# Minibinder design against a restriction endonuclease S subunit

Target, restriction endonuclease S subunit: MIALIYEEVPCEIPESWEWVRLNDITSYIQRGKSPKYSNIPIYPVIAQKCNQWSGFSIDLARFIDPETVHSYQKERLLRDGDLMWNSTGLGTLGRLAIYHENKNPYGWAVADSHVTVIRVLSGVINCHFIYNFLSSPIVQSVIEEKASGSTKQKELLTKTIKEYLIPLPPLPEQSRIVDKIEQFFAHIDALI

Starting binder: MRYSADDQAQFIPDPDNPDSPNVRRYAYWRGRVYRVTDDGAVPVDDPELLAAGERAAAEARRR

Predicted complex (target, then binder):
């Protein structure tokens, strides 16, 4: 177990929780790659516009030249539960969405170079817990401070993403927290 | 680029496994049918798939 204890932790957390780096709880963190685009609409590439605060949508995806598809490493293929974090772009930097396979009628997708894919360790990490933490005001209010470059050319580097400190509970508690957050928003939607 | 039915592929269910969910097996686009895999798309010459793709494209144009 690799956890940061007594160094650079933001605050105290419950005894059963642990401060961990995002890199230590994921099997894959990588920026997508710049594609060779095609008008042949068979192999979609997910760009910043596909990641909206309302969730992931394939509707604005562009497409990759089918002759270049074989060059994509299998790890680059998006998997259900992958987090997609917009890492460049004015107005879209910091947007986060979860890739849902059932919202992709093409059955294949990769991210472009503006999007970082984050794949949590299956069976130990609830991707919705990580989604809610990274989308929270704690992370989002300082996203530009964490990003590199000028105000108009800020980007969230993969190194920075890997080093994010996550206050991680045990898996059952992760699920309970997610359930409570979802119940809260369901109650708010019903009252509005 | 124009958004029209001719700008979208029409995915055709596998005729040998019609109960499969919307798993892409074949794609029709602008008069061509492709067998679609994780490693790319290969043209196929199958008159029934071509006719199915042309019907799907015609239906999409009426929307």
């Amino acid at each position: 177990m690799i956890a940061l204890i007594y160094e650079e932790v933001p605050c105290e957390i419950p005894e059963s929780w642990e401060w961990v780096r995002l890199n230590d709880i994921t099997s894959y963190i990588q920026r997508g790659k710049s594609p060779k685009y095609s008008n042949i609409p068979i192999y979609p590439v997910i760009a910043q516009k596909c990641n909206q605060w309302s969730g992931f949508s394939i509707d604005l995806a562009r497409f990759i030249d089918p002759e270049t598809v074989h060059s994509y490493q299998k790890e680059r293929l998006l998997r259900d539960g992958d987090l997609m974090w917009n890492s460049t772009g004015l107005g879209t930097l910091g947007r986060l969405a979860i890739y849902h396979e059932n919202k992709n009628p093409y059955g294949w997708a990769v991210a472009d170079s503006h999007v970082t894919v984050i794949r949590v360790l299956s069976g130990v990490i609830n991707c919705h817990f990580i989604y809610n933490f990274l989308s929270s005001p704690i992370v989002q209010s300082v996203i530009e401070e964490k990003a590199s470059g000028s105000t108009k050319q800020k980007e969230l580097l993969t190194k920075t993403i890997k080093e994010y400190l996550i206050p991680l509970p045990p898996l059952p508690e992760q699920s309970r927290i997610v359930d409570k957050i979802e119940q809260f928003f369901a109650h708010i939607d019903a009252l509005i | 680029m124009r958004y029209s039915a001719d700008d979208q592929a029409q995915f055709i269910p596998d005729p040998d496994n019609p109960d499969s969910p919307n798993v892409r097996r074949y794609a029709y686009w602008r008069g061509r049918v492709y067998r679609v895999t994780d490693d790319g798309a290969v043209p196929v010459d199958d008159p029934e798939l071509l006719a199915a793709g042309e019907r799907a494209a015609a239906e999409a144009r009426r929307r």

All structures and changes in binding described here were predicted, and none was measured.

## Round 1

The mutation p.Ala27Leu was computed to be unfavorable relative to the template, the best design so far and here the starting binder. Ala27, on the binder's second strand, had rested against target Ile42. With leucine, no reliable complex emerged, possibly because the larger side chain lacked room.

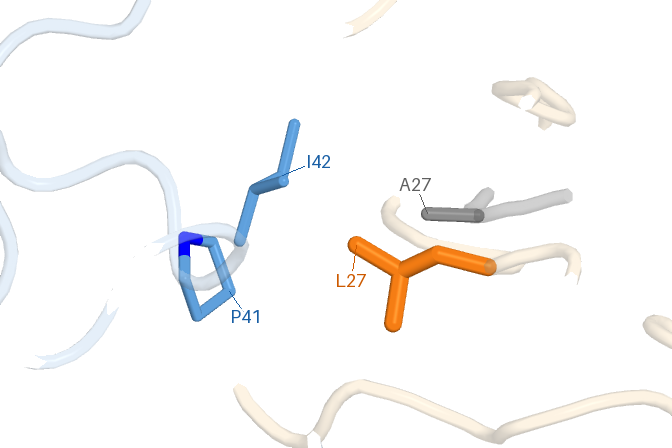
Binder p.Ala27Leu with target Pro41 and Ile42, showing the old side chain in gray, the new in orange and target residues in blue. The close-ups each come from a single predicted structure, whose polar contacts are dashed; the description keeps to bonds found in a majority of the models.

## Round 2

For p.Gly40Ile, the computed effect was unfavorable. Gly40, on the binder's fourth strand, had made a backbone hydrogen bond to target Tyr43, whereas the variant's placement was uncertain. A branched side chain may have hindered that close backbone approach.

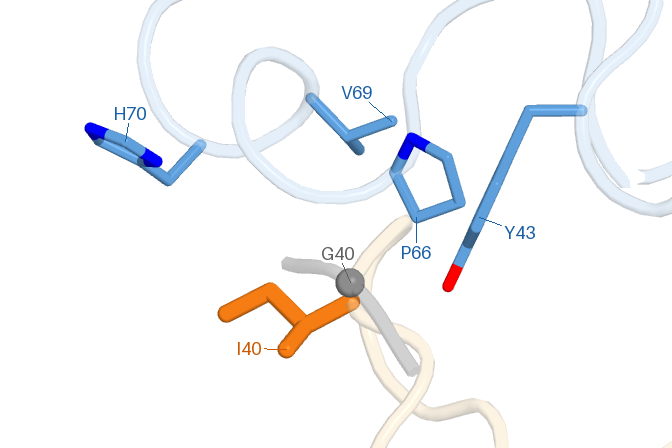
Binder p.Gly40Ile, overlaid on the template's pose, with target Tyr43, Pro66, Val69 and His70.

## Round 3

The mutation p.Asp39Glu was computed to be neutral and was not kept. The binder's loop aspartate had grazed target Val69 and His70. Glutamate, equally charged but longer, also reached target Pro66, but the contacts stayed marginal.

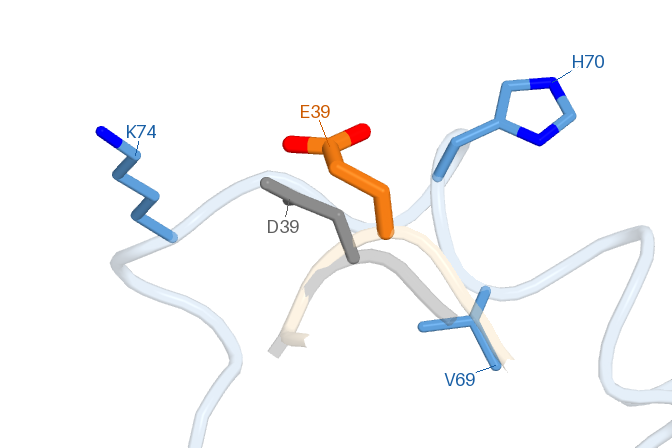
Binder p.Asp39Glu with target Val69, His70 and Lys74.

## Round 4

Together, p.Met1Asn + p.Phe11Leu + p.Ala27Phe were computed to be unfavorable. Binder Met1 had lacked a steady partner, while first-strand Phe11 had lain against target Tyr106 and binder Ala27 against target Ile42. The variant found no dependable pose. Lost aromatic packing or crowding at position 27 could have been responsible.

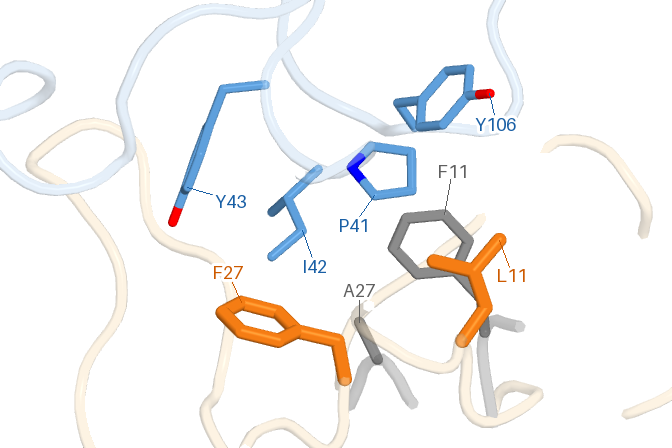
Binder p.Phe11Leu + p.Ala27Phe with target Pro41, Ile42, Tyr43 and Tyr106.

## Round 5

The set p.Met1Val + p.Ala27Ser + p.Asp38Gly gave an unfavorable computed result, with no well-defined complex. Binder Met1 had made no lasting contact, and loop residue Asp38 had only brushed target Val69, Lys74, Leu77 and Trp108. Serine may have been too polar beside target Ile42, or glycine may have loosened the loop.

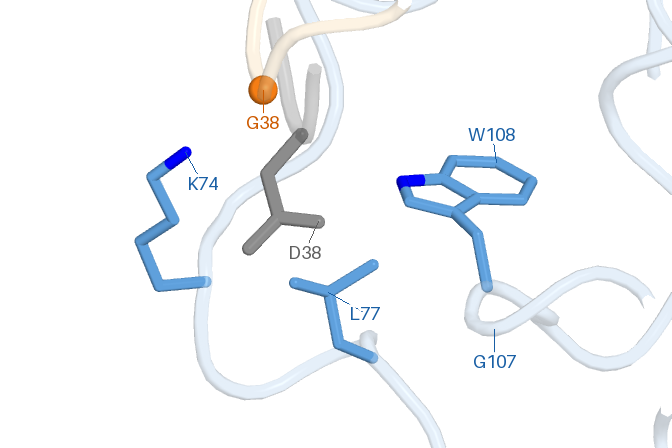
Binder p.Asp38Gly, overlaid on the template's pose, with target Lys74, Leu77, Gly107 and Trp108.

## Round 6

The combination p.Gln8Asp + p.Pro21Asp + p.Asp38Tyr was computed to be favorable and became the template. In the binder's loops, position 8 still grazed target Pro41 and position 21 still had no steady partner. Unlike the loosely touching aspartate, Tyr38 packed against target Leu77 and Trp108 and made a backbone hydrogen bond to the latter. An aromatic ring plausibly suited this hydrophobic patch better than a carboxylate, although its contribution was not isolated.

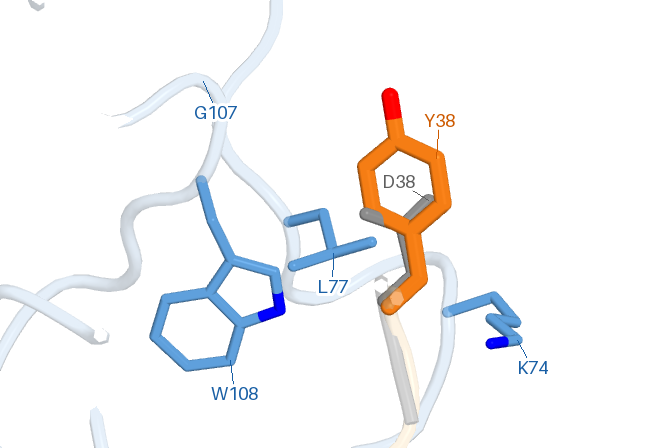
Binder p.Asp38Tyr with target Lys74, Leu77, Gly107 and Trp108.

## Round 7

With p.Arg24Tyr + p.Trp29Tyr + p.Gly53Ser, the computed change was strongly unfavorable, and the pose became uncertain. The binder's loop Arg24 had hydrogen-bonded to the target's Pro105 backbone and lain along Pro105, Tyr106 and Gly107. Its second-strand Trp29 had covered target Asn39, Ile40 and Pro41, while its helical Gly53 had no stable contact. Tyrosine may have matched neither arginine's reach nor tryptophan's breadth.

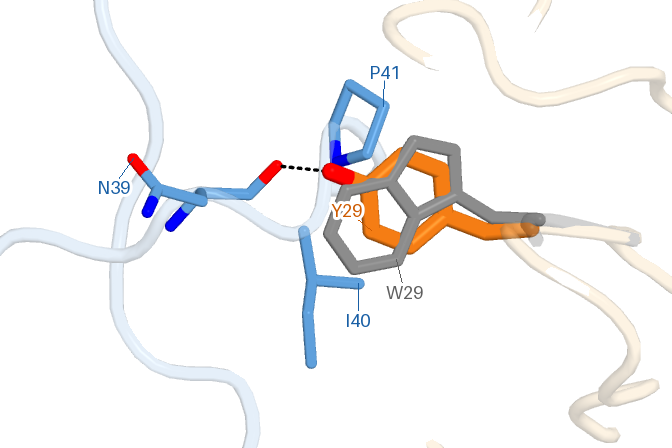
Binder p.Trp29Tyr with target Asn39, Ile40 and Pro41.

## Round 8

The mutations p.Asp7Phe + p.Arg24Met + p.Ala27Val were computed to be highly unfavorable, leaving no credible placement. Binder Asp7, in a loop, had only skimmed target Pro41. Methionine lacked the hydrogen-bond donors of binder Arg24, and valine may have crowded target Ile42, but the effects could not be separated.

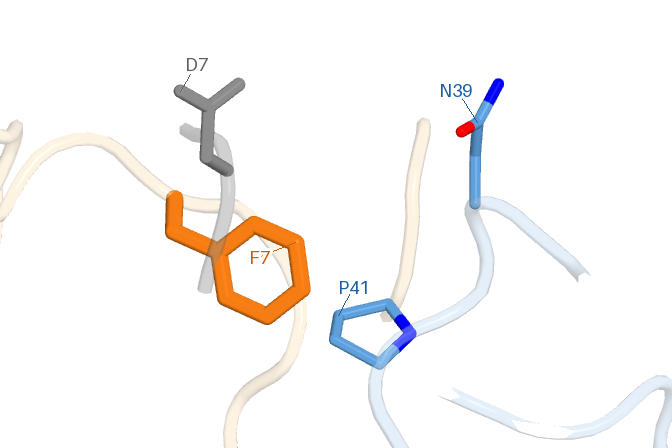
Binder p.Asp7Phe, overlaid on the template's pose, with target Asn39 and Pro41.

## Round 9

On the current template, p.Asp39Glu was computed to be strongly favorable and was carried forward. Binder Asp39 had by now formed a backbone-to-backbone hydrogen bond with target His70, whereas Glu39 merely brushed target Pro66, Val69 and His70.

Elsewhere, binder Arg24 released target Pro105 and Tyr106, binder Arg25 hydrogen-bonded to both their backbones, and binder Val23 settled against target Gly107. This rearrangement seemed a likelier explanation than glutamate's own contacts. The same mutation had been neutral in round 3, so its effect depended on the surrounding sequence.

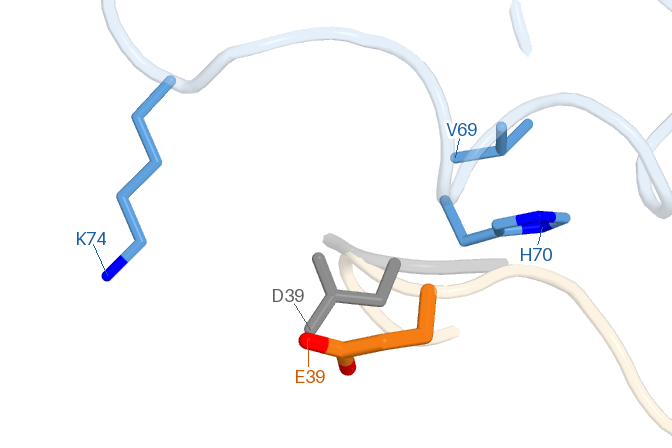
Binder p.Asp39Glu with target Val69, His70 and Lys74.

## Round 10

The reversion p.Asp8Gln was computed to be strongly unfavorable. Either residue scarcely reached target Pro41, so local contacts did not explain this. The binder lost its new Val23 and Arg25 contacts, while Arg24 packed against target Tyr106 and Gly107 and binder Tyr38 regained a backbone hydrogen bond to target Trp108. Asp8 may have indirectly supported the arrangement that engaged Arg25.

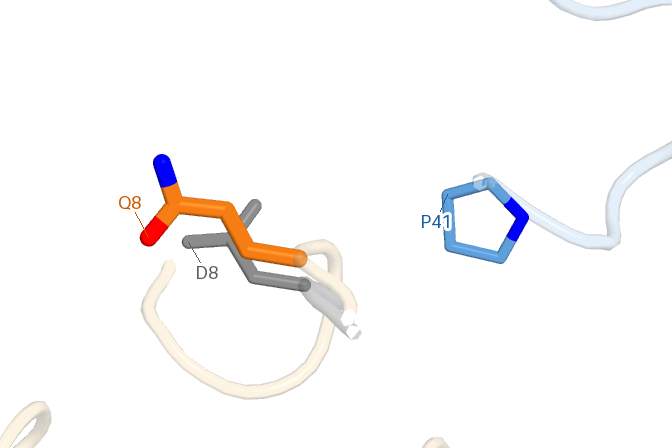
Binder p.Asp8Gln with target Pro41.

## Round 11

For p.Ala9Val, the computed outcome was essentially unchanged, and the template stayed. This binder loop position switched its packing from target Pro41 to Tyr106, apparently exchanging one nonpolar contact for another of similar worth.

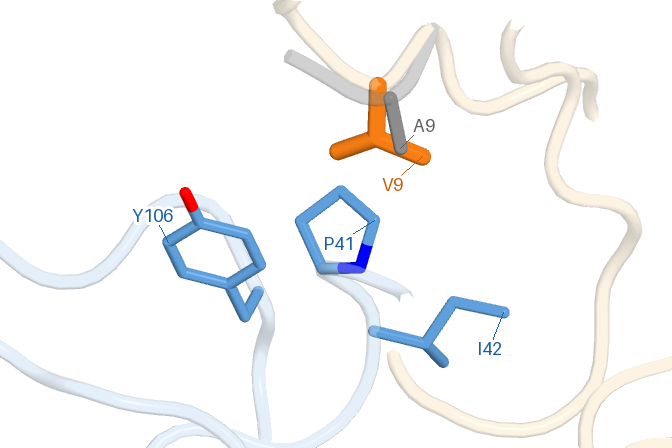
Binder p.Ala9Val with target Pro41, Ile42 and Tyr106.

## Round 12

Combining p.Asp8Gln + p.Ala9Val + p.Trp29Tyr was computed to be very unfavorable, and no trustworthy pose remained. All three binder positions had bordered target Pro41. Gln8 alone had already been costly and Val9 neutral, so any further harm from shrinking the Trp29 ring remained uncertain.

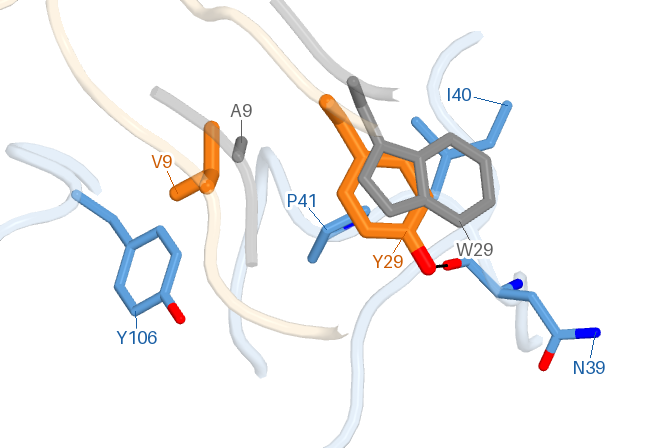
Binder p.Trp29Tyr + p.Ala9Val with target Asn39, Ile40, Pro41 and Tyr106.

## Round 13

The set p.Ala9Val + p.Ser20Ala + p.Arg30Glu was computed to be favorable, and all three entered the template. Binder position 9 again moved from target Pro41 to Tyr106, while binder loop positions 20 and 30 had no steady contact before or after. Since Val9 alone had been neutral, the gain presumably involved the other mutations, though the contacts did not show how.

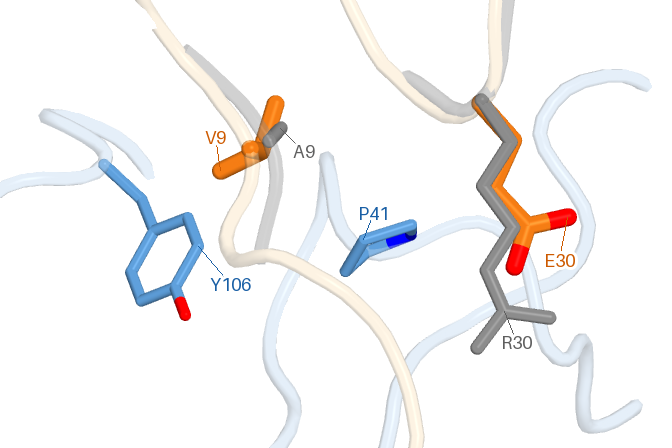
Binder p.Ala9Val + p.Arg30Glu with target Pro41 and Tyr106.

## Round 14

The computed effect of p.Gly40Leu was severely unfavorable. Binder Gly40 had held target Tyr43 through a backbone hydrogen bond, and the variant could not be placed reliably. As with isoleucine, this suggested a need for glycine's small size or backbone freedom.

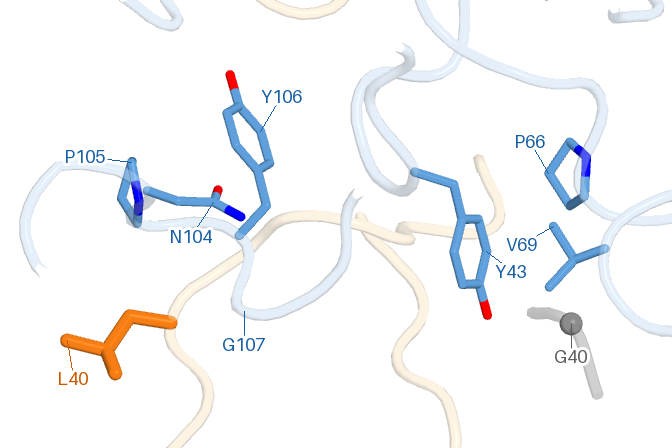
Binder p.Gly40Leu, overlaid on the template's pose, with target residues including Tyr43, Pro66, Val69 and Tyr106.

## Round 15

Jointly, p.Asn22His + p.Trp29Val + p.Tyr38Phe were computed to be strongly unfavorable, without a convincing complex. The binder's loop Asn22 had lightly touched target Tyr106 and Gly107. Phenylalanine retained a ring for target Leu77 and Trp108, whereas valine removed much of the surface that had covered target Asn39 to Pro41. Losing binder Trp29 was therefore a plausible but unproven cause.

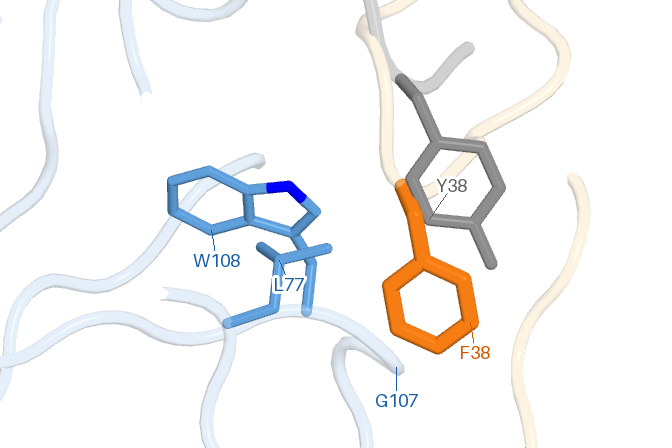
Binder p.Tyr38Phe with target Leu77, Gly107 and Trp108.

## Round 16

For p.Asn22Tyr + p.Thr37Phe + p.Gly40Lys, the computed result was highly unfavorable, and the pose was unresolved. Binder Asn22 had been peripheral, but third-strand Thr37 and Gly40 had both made backbone hydrogen bonds to target Tyr43. Bulkier residues may have disturbed this pairing, consistent with the earlier Gly40 replacements.

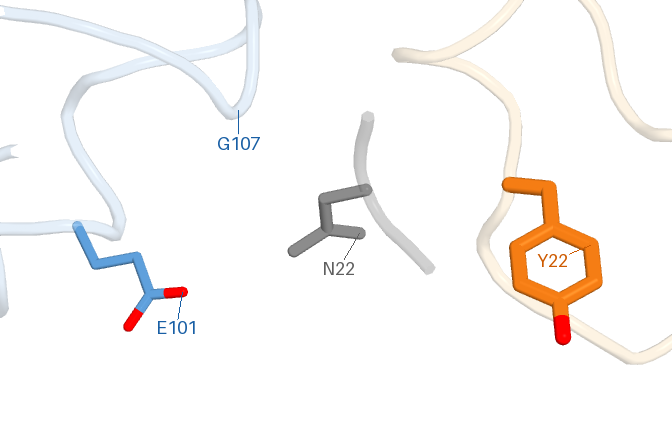
Binder p.Asn22Tyr, overlaid on the template's pose, with target Glu101 and Gly107.

## Round 17

The mutations p.Val9Leu + p.Asn22Gly + p.Arg25Asn were computed to be strongly unfavorable. Binder Leu9 reached target Pro41 as well as Tyr106, and binder position 22 stayed marginal. On the binder's second strand, Asn25 lost arginine's hydrogen bonds to the target's Pro105 and Tyr106 backbones, and binder Val23 left target Gly107. Asparagine was probably too short to span the gap, although it was not tested alone.

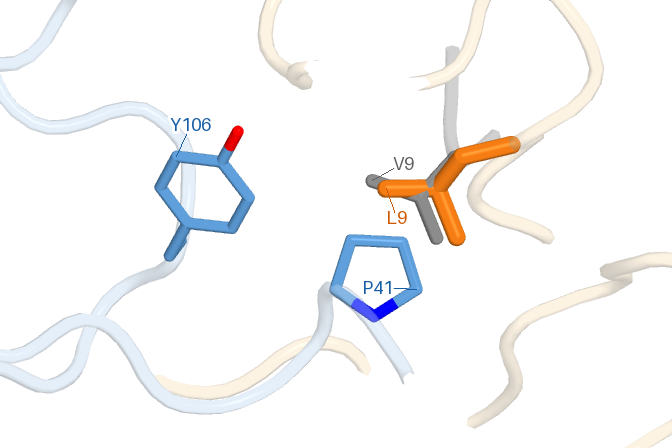
Binder p.Val9Leu with target Pro41 and Tyr106.

## Final design and target preferences

The best design came from round 13 and was computed to be far more favorable than the start, with a confidently predicted interface. It carried p.Gln8Asp + p.Ala9Val + p.Ser20Ala + p.Pro21Asp + p.Arg30Glu + p.Asp38Tyr + p.Asp39Glu.

Final binder: MRYSADDDVQFIPDPDNPDADNVRRYAYWEGRVYRVTYEGAVPVDDPELLAAGERAAAEARRR

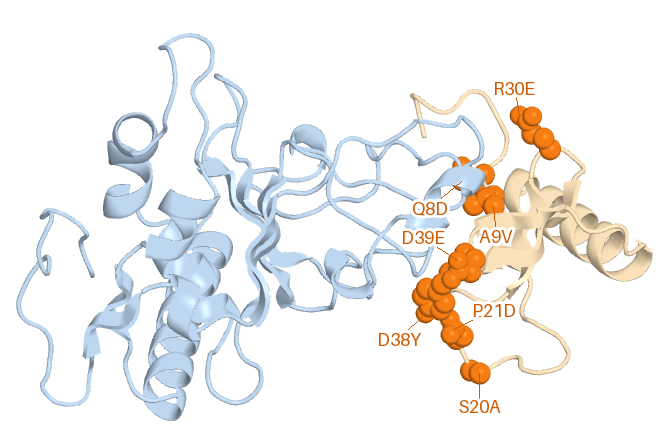
The final complex, with the target pale blue, the binder pale orange and side chains that differ from the start as orange spheres.

The predictions favored a binder that covered target Asn39 to Tyr43 with a broad Trp29, a small Ala27 and the hydrophobic surfaces of Tyr34 and Val36. Binder Thr37, Gly40 and Ala41 added backbone hydrogen bonds to target Tyr43.

Along target Pro105 to Trp108, they favored nonpolar packing from binder Val9, Phe11 and Val23, a long hydrogen-bond donor at Arg25, and an aromatic Tyr38 that also reached target Leu77. The acidic binder residues Asp8 and Glu39 were preferred together, despite little direct contact.

The predictions disfavored bulk at binder positions 27 and 40 and a return to Gln8. Replacing Trp29, Arg24 or Arg25 also looked best avoided, although that evidence came only from combined mutations.